Designing a nanobody against a VOC domain-containing protein

Target sequence: MILGVDHVQITIPKGAEEEGKSFYCDILGLKEVEKPDSLKGRGGFWLEAGSLQVHVGTEEGFDRLSTKAHVAYQVEDISFWRDRLSENKIEIFDSVPIPGFERFEFRDPFGNRVEMIQEIK

Starting nanobody, numbered sequentially along the chain: EVQLVESGGGLVQPGGSLRLSCAASGFDFSISFMSWVRQAPGKGLEWVSYISGFLGYTNYADSVKGRFTISRDNSKNTLYLQMNSLRAEDTASYYCARIDPEDGGLDVWGQGTLVTVSS

This is the structural model for those sequences.
């Protein structure tokens, strides 16, 4: 029986870890967690997002802009996040509505599609 | 009224350098992902480089990495492509384009500027 999702992985270009942390930690507020010693030499970094981890690996290419694949982050106050992203000059766009939710999408600096979503009760 | 206008193309010898400019108007340039694309005579479009709005992160096609540098001056609404160590195969029309954040495609294009690398 599958019990749930343990983690998700996204990628950034090799050598882009500082830019990645500036975005995901400083702007999005995700907390970096330590990788196991056996994986520390591989580049990238790991993040905590609620009960899940986001593993940021490294990978060359620009296909990130052409893919629909993305992570959707559940947020407590989506209006706060709209304002914070706007303050940091991050262009957001709305996509097809999901009834009962507010959501929007944006790109990280490397072209990864990112979504924020909040259930409206 | 959204416009992109390229300039700086011309004839250059192999090994030479050239700087392309792209003047943007009618949209918020500072937040936009911007791209250079080229088309050699008789060939399809080839992506060259992009620069993000946030942090100004840059990325390059393997064919130009190490020789070309994309940059932007948000105060002048201008995108640049510095092309060094030019080769005959770099001969192409070069287009400045804006990346649509929703689908990752190119939604606004300039008219292009021709670069010819020839002895």
């Amino acid at each position: 029986m599958i019990l749930g999702v343990d983690h998700v992985q996204i990628t950034i270009p090799k050598g882009a870890e500082e830019e990645g942390k500036s975005f995901y930690c400083d702007i999005l507020g995700l907390k970096e967690v330590e990788k196991p010693d056996s994986l520390k030499g591989r580049g990238g970094f790991w993040l905590e997002a609620g009960s899940l981890q986001v593993h940021v690996g490294t990978e060359e290419g620009f296909d990130r802009l052409s893919t629909k694949a993305h992570v959707a982050y559940q947020v407590e106050d989506i209006s706060f996040w709209r304002d914070r992203l706007s303050e940091n000059k991050i262009e957001i766009f709305d996509s097809v509505p999901i009834p009962g939710f507010e959501r929007f999408e944006f790109r990280d600096p490397f072209g990864n599609r990112v979504e924020m979503i909040q259930e409206i009760k | 009224e959204v416009q992109l206008v390229e300039s700086g193309g011309g004839l250059v010898q192999p090994g030479g350098s050239l700087r392309l400019s792209c003047a943007a108007s009618g949209f918020d340039f500072s937040i936009s992902f911007m791209s250079w694309v080229r088309q050699a005579p008789g060939k399809g479009l080839e992506w060259v480089s992009y620069i993000s709005g946030f942090l100004g992160y840059t990325n390059y096609a393997d064919s130009v990495k190490g020789r070309f540098t994309i940059s932007r001056d948000n105060s002048k609404n201008t995108l640049y492509l510095q092309m060094n160590s030019l080769r005959a195969e770099d001969t192409a029309s070069y287009y400045c384009a804006r990346i649509d954040p929703e689908d990752g495609g190119l939604d606004v294009w300039g008219q292009g500027t021709l670069v010819t690398v020839s002895s």

Every structure and binding outcome here comes from computation rather than experiment.

Problem: What does isoleucine in place of the nanobody's Leu55 do to affinity?

Solution: It leaves predicted affinity about unchanged. This CDR2 side chain trades contact with the target's Glu19 for Pro109, apparently an even exchange. The starting design remains the parent, the best design so far.

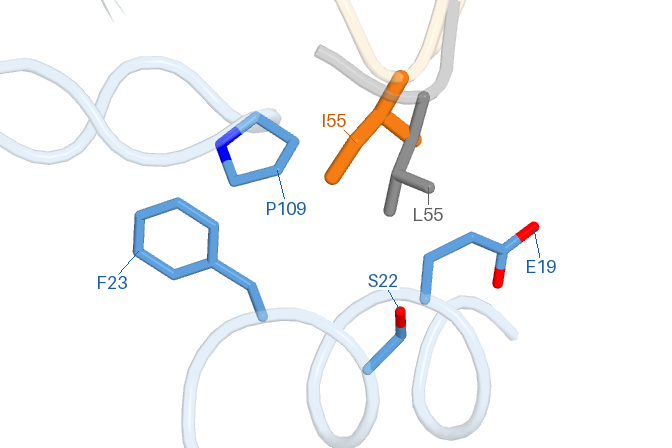
Leu55 (old side chain, gray) and isoleucine (new, orange), with target residues Glu19, Ser22, Phe23 and Pro109 (blue). These views use one predicted model apiece and draw its polar contacts as dashes; the text follows the consensus of the predictions, so the two can differ.

Problem: Is binding preserved with leucine in place of Tyr57 in CDR2?

Solution: No, predicted binding is reduced. Tyrosine spans the target's Pro13, Ala16, Glu19, Pro109 and Phe110, while the shorter leucine misses Pro13 and Ala16. The nanobody's Phe54 also slips off target Phe23, Ile27 and Ile90 and touches Lys89. Tyr57 stays.

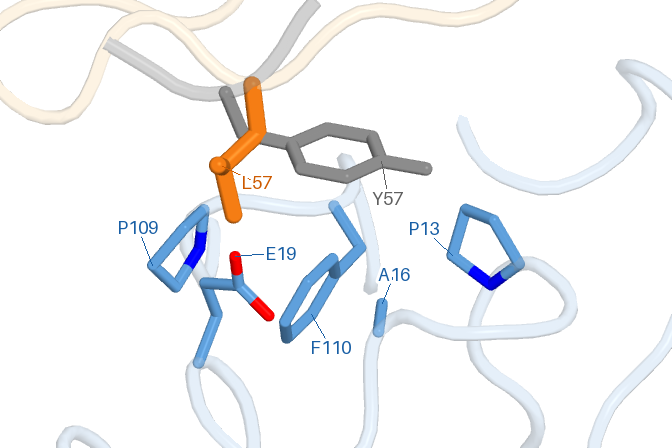
Leucine at 57, with target Pro13, Ala16, Glu19, Pro109 and Phe110.

Problem: How does affinity change with aspartate in place of Tyr57 and alanine in place of Pro101?

Solution: It is predicted to fall sharply, and the variant is dropped. No reliable bound arrangement emerges. Aspartate could clash electrostatically with target Glu19, and alanine lacks the CDR3 proline's ring, which rests on target Glu91 and Phe93. Either could be responsible.

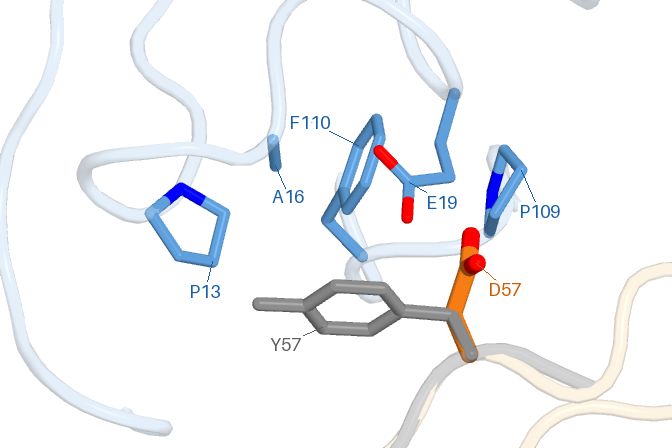
Aspartate at 57, overlaid on the parent's pose, with target Pro13, Ala16, Glu19, Pro109 and Phe110.

Problem: Does histidine in place of Pro101 outperform the parent?

Solution: No, it is predicted to do far worse, and its placement is uncertain. Besides touching Glu91 and Phe93, proline hydrogen-bonds through its backbone to the target's Arg107. Its rigid ring may hold CDR3 in shape for these contacts, so it stays.

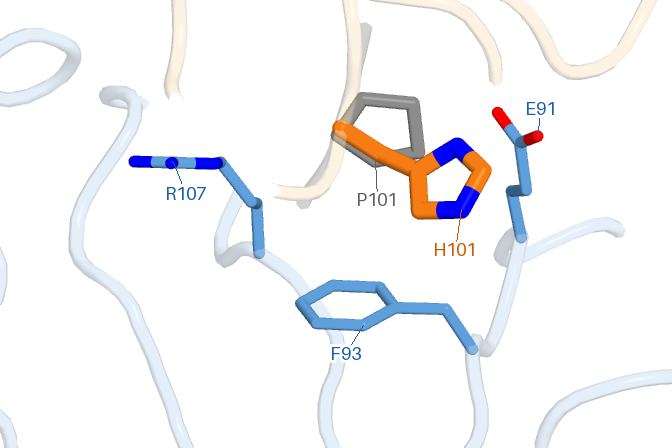
Histidine at 101, with target Glu91, Phe93 and Arg107.

Problem: If valine in place of Tyr57 and valine in place of Gly104 were the only changes, would binding stay the same?

Solution: No, predicted binding drops steeply, with no dependable pose. One mutation shrinks a broad aromatic contact. The other adds bulk where CDR3 just grazes the target's Leu65 and Arg107. Their effects cannot be separated, and neither is kept.

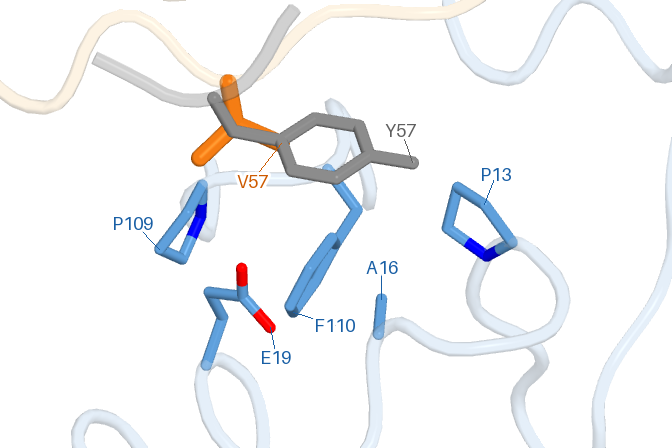
Valine at 57, with target Pro13, Ala16, Glu19, Pro109 and Phe110.

Problem: What does arginine in place of Glu102 in CDR3 do to affinity?

Solution: It raises predicted affinity. Both residues lie against the target's Phe93, but glutamate's backbone hydrogen bonds to Arg107 and Arg113 give way to a bond from arginine to the backbone of Asp94. The long, positive side chain plausibly suits this loop, which carries the acidic Glu91 and Asp94. This variant becomes the parent.

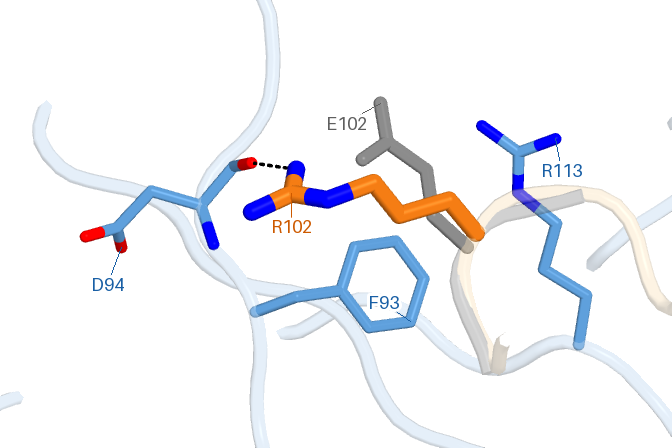
Arginine replacing Glu102, with target Phe93, Asp94 and Arg113.

Problem: Is binding preserved with proline in place of Tyr50 in CDR2?

Solution: No, the model makes it much weaker. Tyrosine leans on the target's Leu65 and hydrogen-bonds to the backbone of Pro109 and Phe110, whereas proline only brushes Leu65. The nanobody's Ser52 picks up a bond to Pro109, but its Phe33 leaves that residue and its Phe54 leaves Phe23 and Ile27. Tyr50 stays.

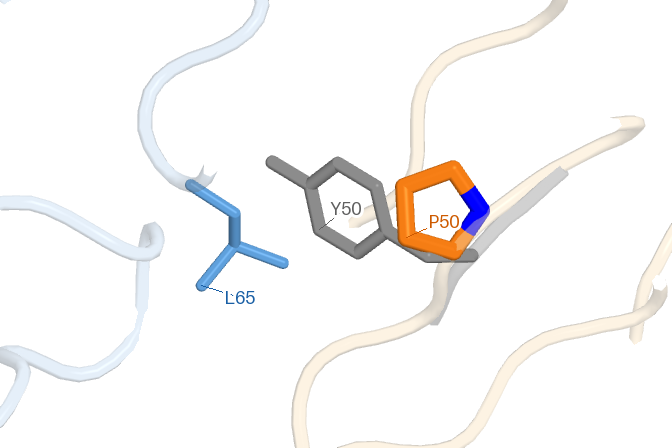
Proline at 50 beside target Leu65, with the parent overlaid on the new pose.

Problem: How does lysine in place of Gly104 change affinity?

Solution: Predicted affinity falls a long way, and no convincing complex forms. In the parent, glycine makes a backbone-to-backbone hydrogen bond with the target's Leu65. So close an approach probably leaves little room for a long side chain, and glycine is retained.

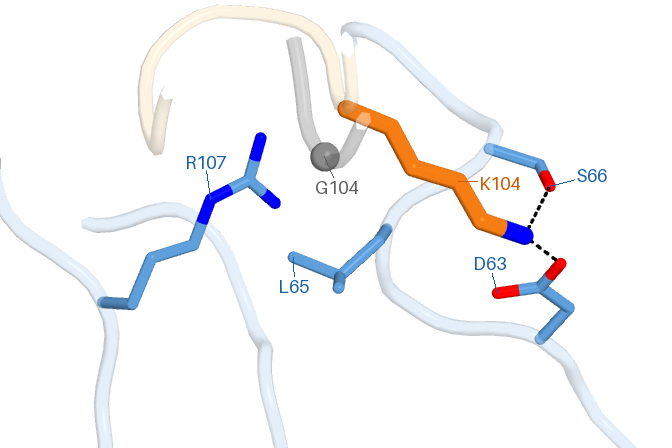
Lysine at 104, with target Asp63, Leu65, Ser66 and Arg107.

Problem: Is it true that lysine in place of Phe54 in CDR2 beats the parent?

Solution: No, its computed binding is far poorer. Phenylalanine nestles among the target's Phe23, Ile27, Asn88, Ile90 and Pro109, a largely hydrophobic patch that presumably disfavors a charge. Lysine touches only Asn88 and Lys89, and the nanobody's Phe33 and Ser52 lose Pro109. The mutation is discarded.

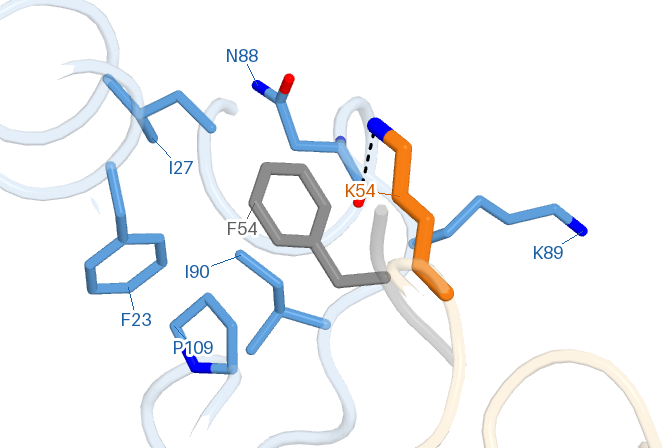
Lysine at 54, with target Phe23, Ile27, Asn88, Lys89, Ile90 and Pro109.

Problem: Would binding stay the same with leucine in place of Ile99 and lysine in place of Arg102?

Solution: No, it is expected to decrease. In CDR3, leucine keeps isoleucine's contact with target Leu65. Lysine keeps Phe93 but loses the Asp94 bond, while its backbone bonds to Arg113. That loss may matter, though both mutations could contribute. The parent stands.

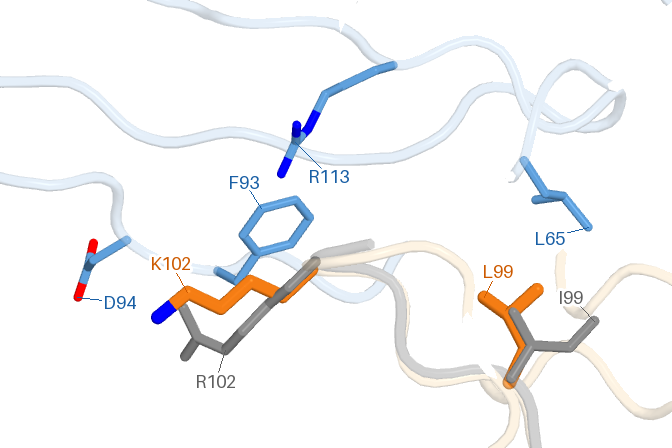
Leucine at 99 and lysine at 102, with target Leu65, Phe93, Asp94 and Arg113.

Problem: What do isoleucine in place of Tyr57 and phenylalanine in place of Arg102 do to affinity?

Solution: They lower predicted affinity greatly. Isoleucine misses the target's Pro13 and Ala16, phenylalanine loses Asp94, and the nanobody's Phe54 leaves Phe23. New contacts from nanobody Trp47 and Tyr50 around target Asp63 and Arg64 evidently do not compensate. Neither mutation is kept.

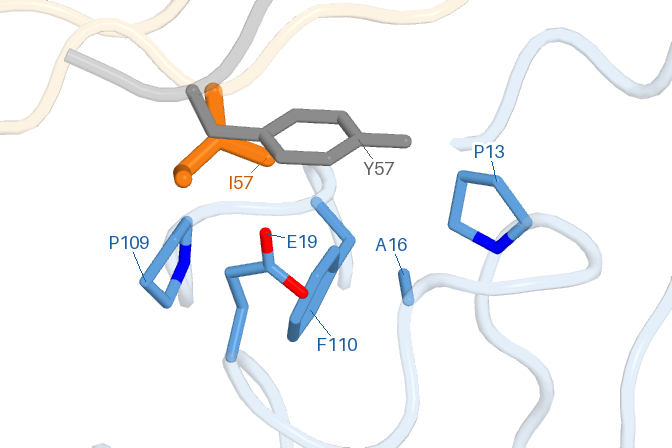
Isoleucine at 57, with target Pro13, Ala16, Glu19, Pro109 and Phe110.

Problem: Is binding preserved with phenylalanine in place of Ser52 and lysine in place of Tyr57?

Solution: No, predicted binding is much reduced, with no trustworthy pose. The small CDR2 serine sits against the target's Pro109, where a ring may not fit, and lysine lacks tyrosine's flat packing surface. The cause is unresolved, and both are dropped.

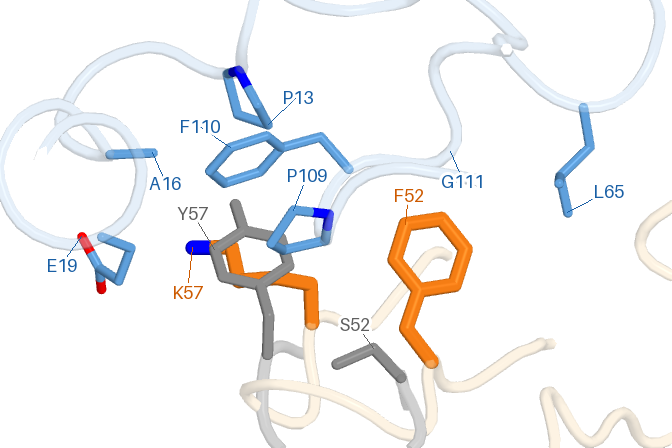
Phenylalanine at 52 and lysine at 57, with target residues including Glu19, Pro109 and Phe110.

Problem: How does phenylalanine in place of Arg102, on its own, change affinity?

Solution: It lowers predicted affinity sharply. The ring touches target Phe93 and the backbone bonds to Arg107, but this side chain cannot hydrogen-bond to Asp94. Aromatic packing seems a poor substitute, so arginine stays.

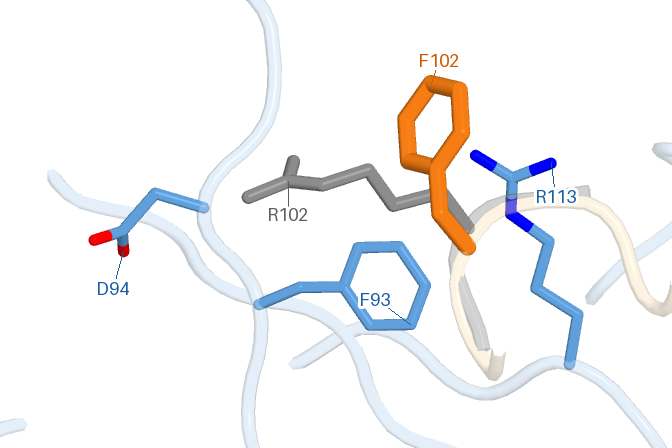
Phenylalanine at 102, with target Phe93, Asp94 and Arg113.

Problem: Does leucine in place of Arg102 outperform the parent?

Solution: No, it is modelled as far weaker and set aside. Leucine makes the same contacts as the original glutamate, with target Phe93, Arg107 and Arg113, and misses Asp94. Again, arginine's polar tip appears to offer something that hydrophobic contact cannot.

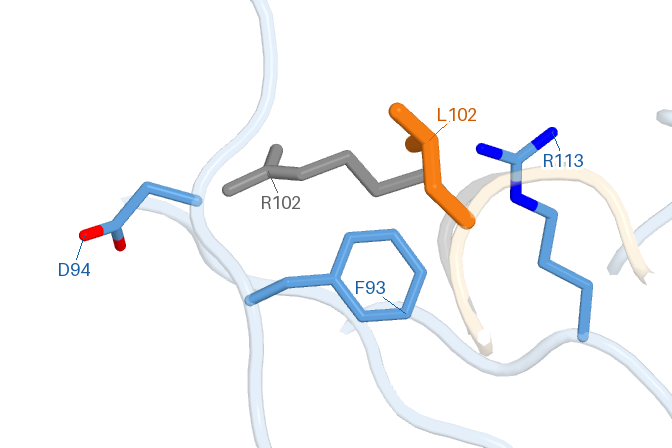
Leucine at 102, with target Phe93, Asp94 and Arg113.

Problem: If phenylalanine in place of Tyr57 were the only change, would binding stay the same?

Solution: Yes, predicted binding is about the same. Phenylalanine keeps all of tyrosine's target contacts, including Pro13 and Ala16, which leucine misses. The ring therefore seems to matter more than the hydroxyl. The parent keeps tyrosine.

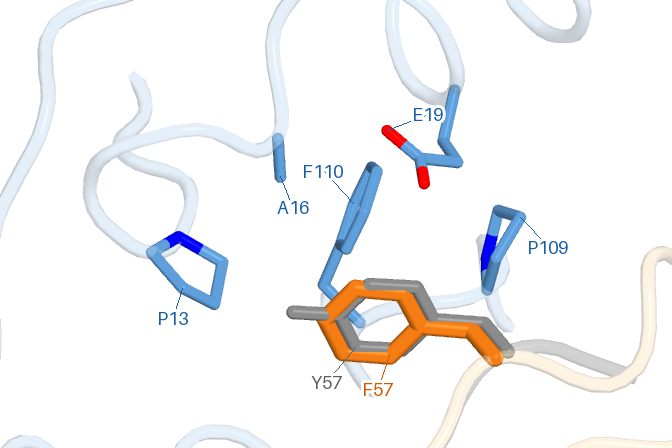
Phenylalanine at 57, with target Pro13, Ala16, Glu19, Pro109 and Phe110.

Problem: What does lysine in place of Ser32 in CDR1 do to affinity?

Solution: It raises predicted affinity. Serine hardly reaches the target's Glu91, while lysine lies against it and forms a salt bridge, the likely source of the gain. This variant becomes the parent.

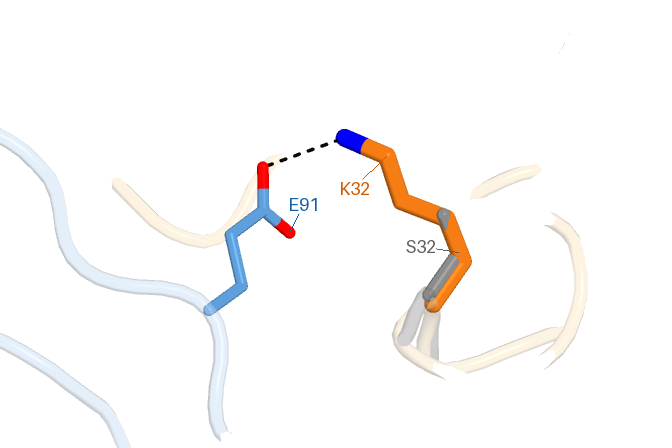
Lysine at 32, with target Glu91.

Problem: Is binding preserved with aspartate in place of Ile31 and tyrosine in place of Phe54?

Solution: Yes, and it is predicted to improve. Tyrosine keeps phenylalanine's packing and adds hydrogen bonds to the side chain and backbone of target Ser22, plus a backbone-to-backbone bond with Lys89. In CDR1, aspartate still touches target Lys89 and Glu91, though it brings like charge near the latter. The nanobody's Leu55 loses a contact with Pro109. The new bonds are a plausible explanation, but neither mutation is tested alone. Both pass into the new parent.

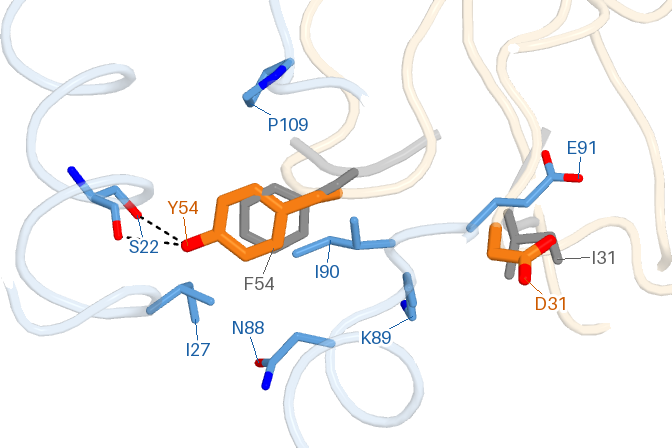
Aspartate at 31 and tyrosine at 54, with target residues including Ser22, Lys89 and Glu91.

Problem: How does glutamate in place of Pro101 change affinity?

Solution: Predicted affinity drops heavily. Glutamate keeps the backbone bond to target Arg107 but loses Phe93 and sets a negative charge beside Glu91. The nanobody's Asp31 also loses Glu91, and its Tyr54 loses its bonds to the Ser22 and Lys89 backbones. As with histidine, losing proline's rigidity may contribute. Proline stays.

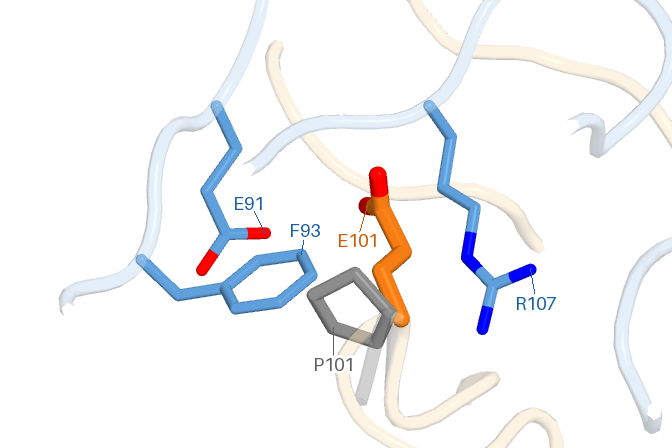
Glutamate at 101, with target Glu91, Phe93 and Arg107.

The best design carries Asp31, Lys32, Tyr54 and Arg102. It is predicted to bind far better than the starting nanobody, with a confidently modelled interface.

Final sequence: EVQLVESGGGLVQPGGSLRLSCAASGFDFSDKFMSWVRQAPGKGLEWVSYISGYLGYTNYADSVKGRFTISRDNSKNTLYLQMNSLRAEDTASYYCARIDPRDGGLDVWGQGTLVTVSS

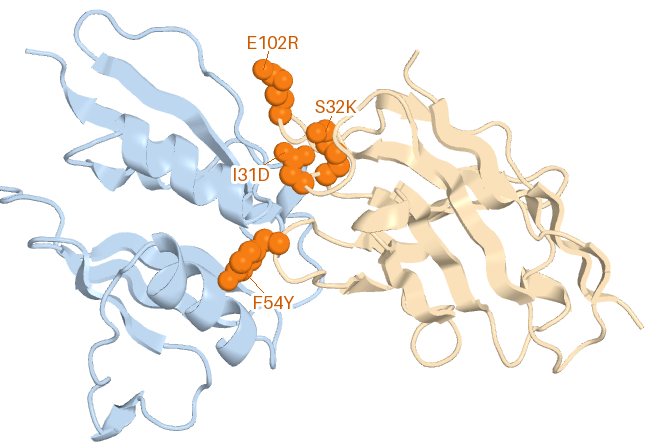
The final complex, with the target in pale blue, the nanobody in pale orange and the mutated side chains as orange spheres.

The predictions favor aromatic rings in the nanobody's CDR2. Position 54 fills the target's patch around Phe23, Ile27 and Ile90, where tyrosine can also bond to Ser22. At 57, tyrosine or phenylalanine stretches from target Pro13 and Ala16 to Pro109 and Phe110. Tyr50 is worth keeping against target Leu65, while position 55 accepts leucine or isoleucine.

Along the target's loop from Glu91 to Asp94, they favor lysine at nanobody position 32 and arginine at 102. In the final model, Arg102 still rests on Phe93 but bonds through its backbone to Arg107 rather than to Asp94, so the reason for its advantage is uncertain.

They also favor leaving the nanobody's Pro101 and Gly104 alone, since their backbones bond to target Arg107 and Leu65. The changes to avoid are proline at 50, lysine at 54 or 104, loss of the ring at 57, histidine or glutamate at 101, and hydrophobic side chains at 102.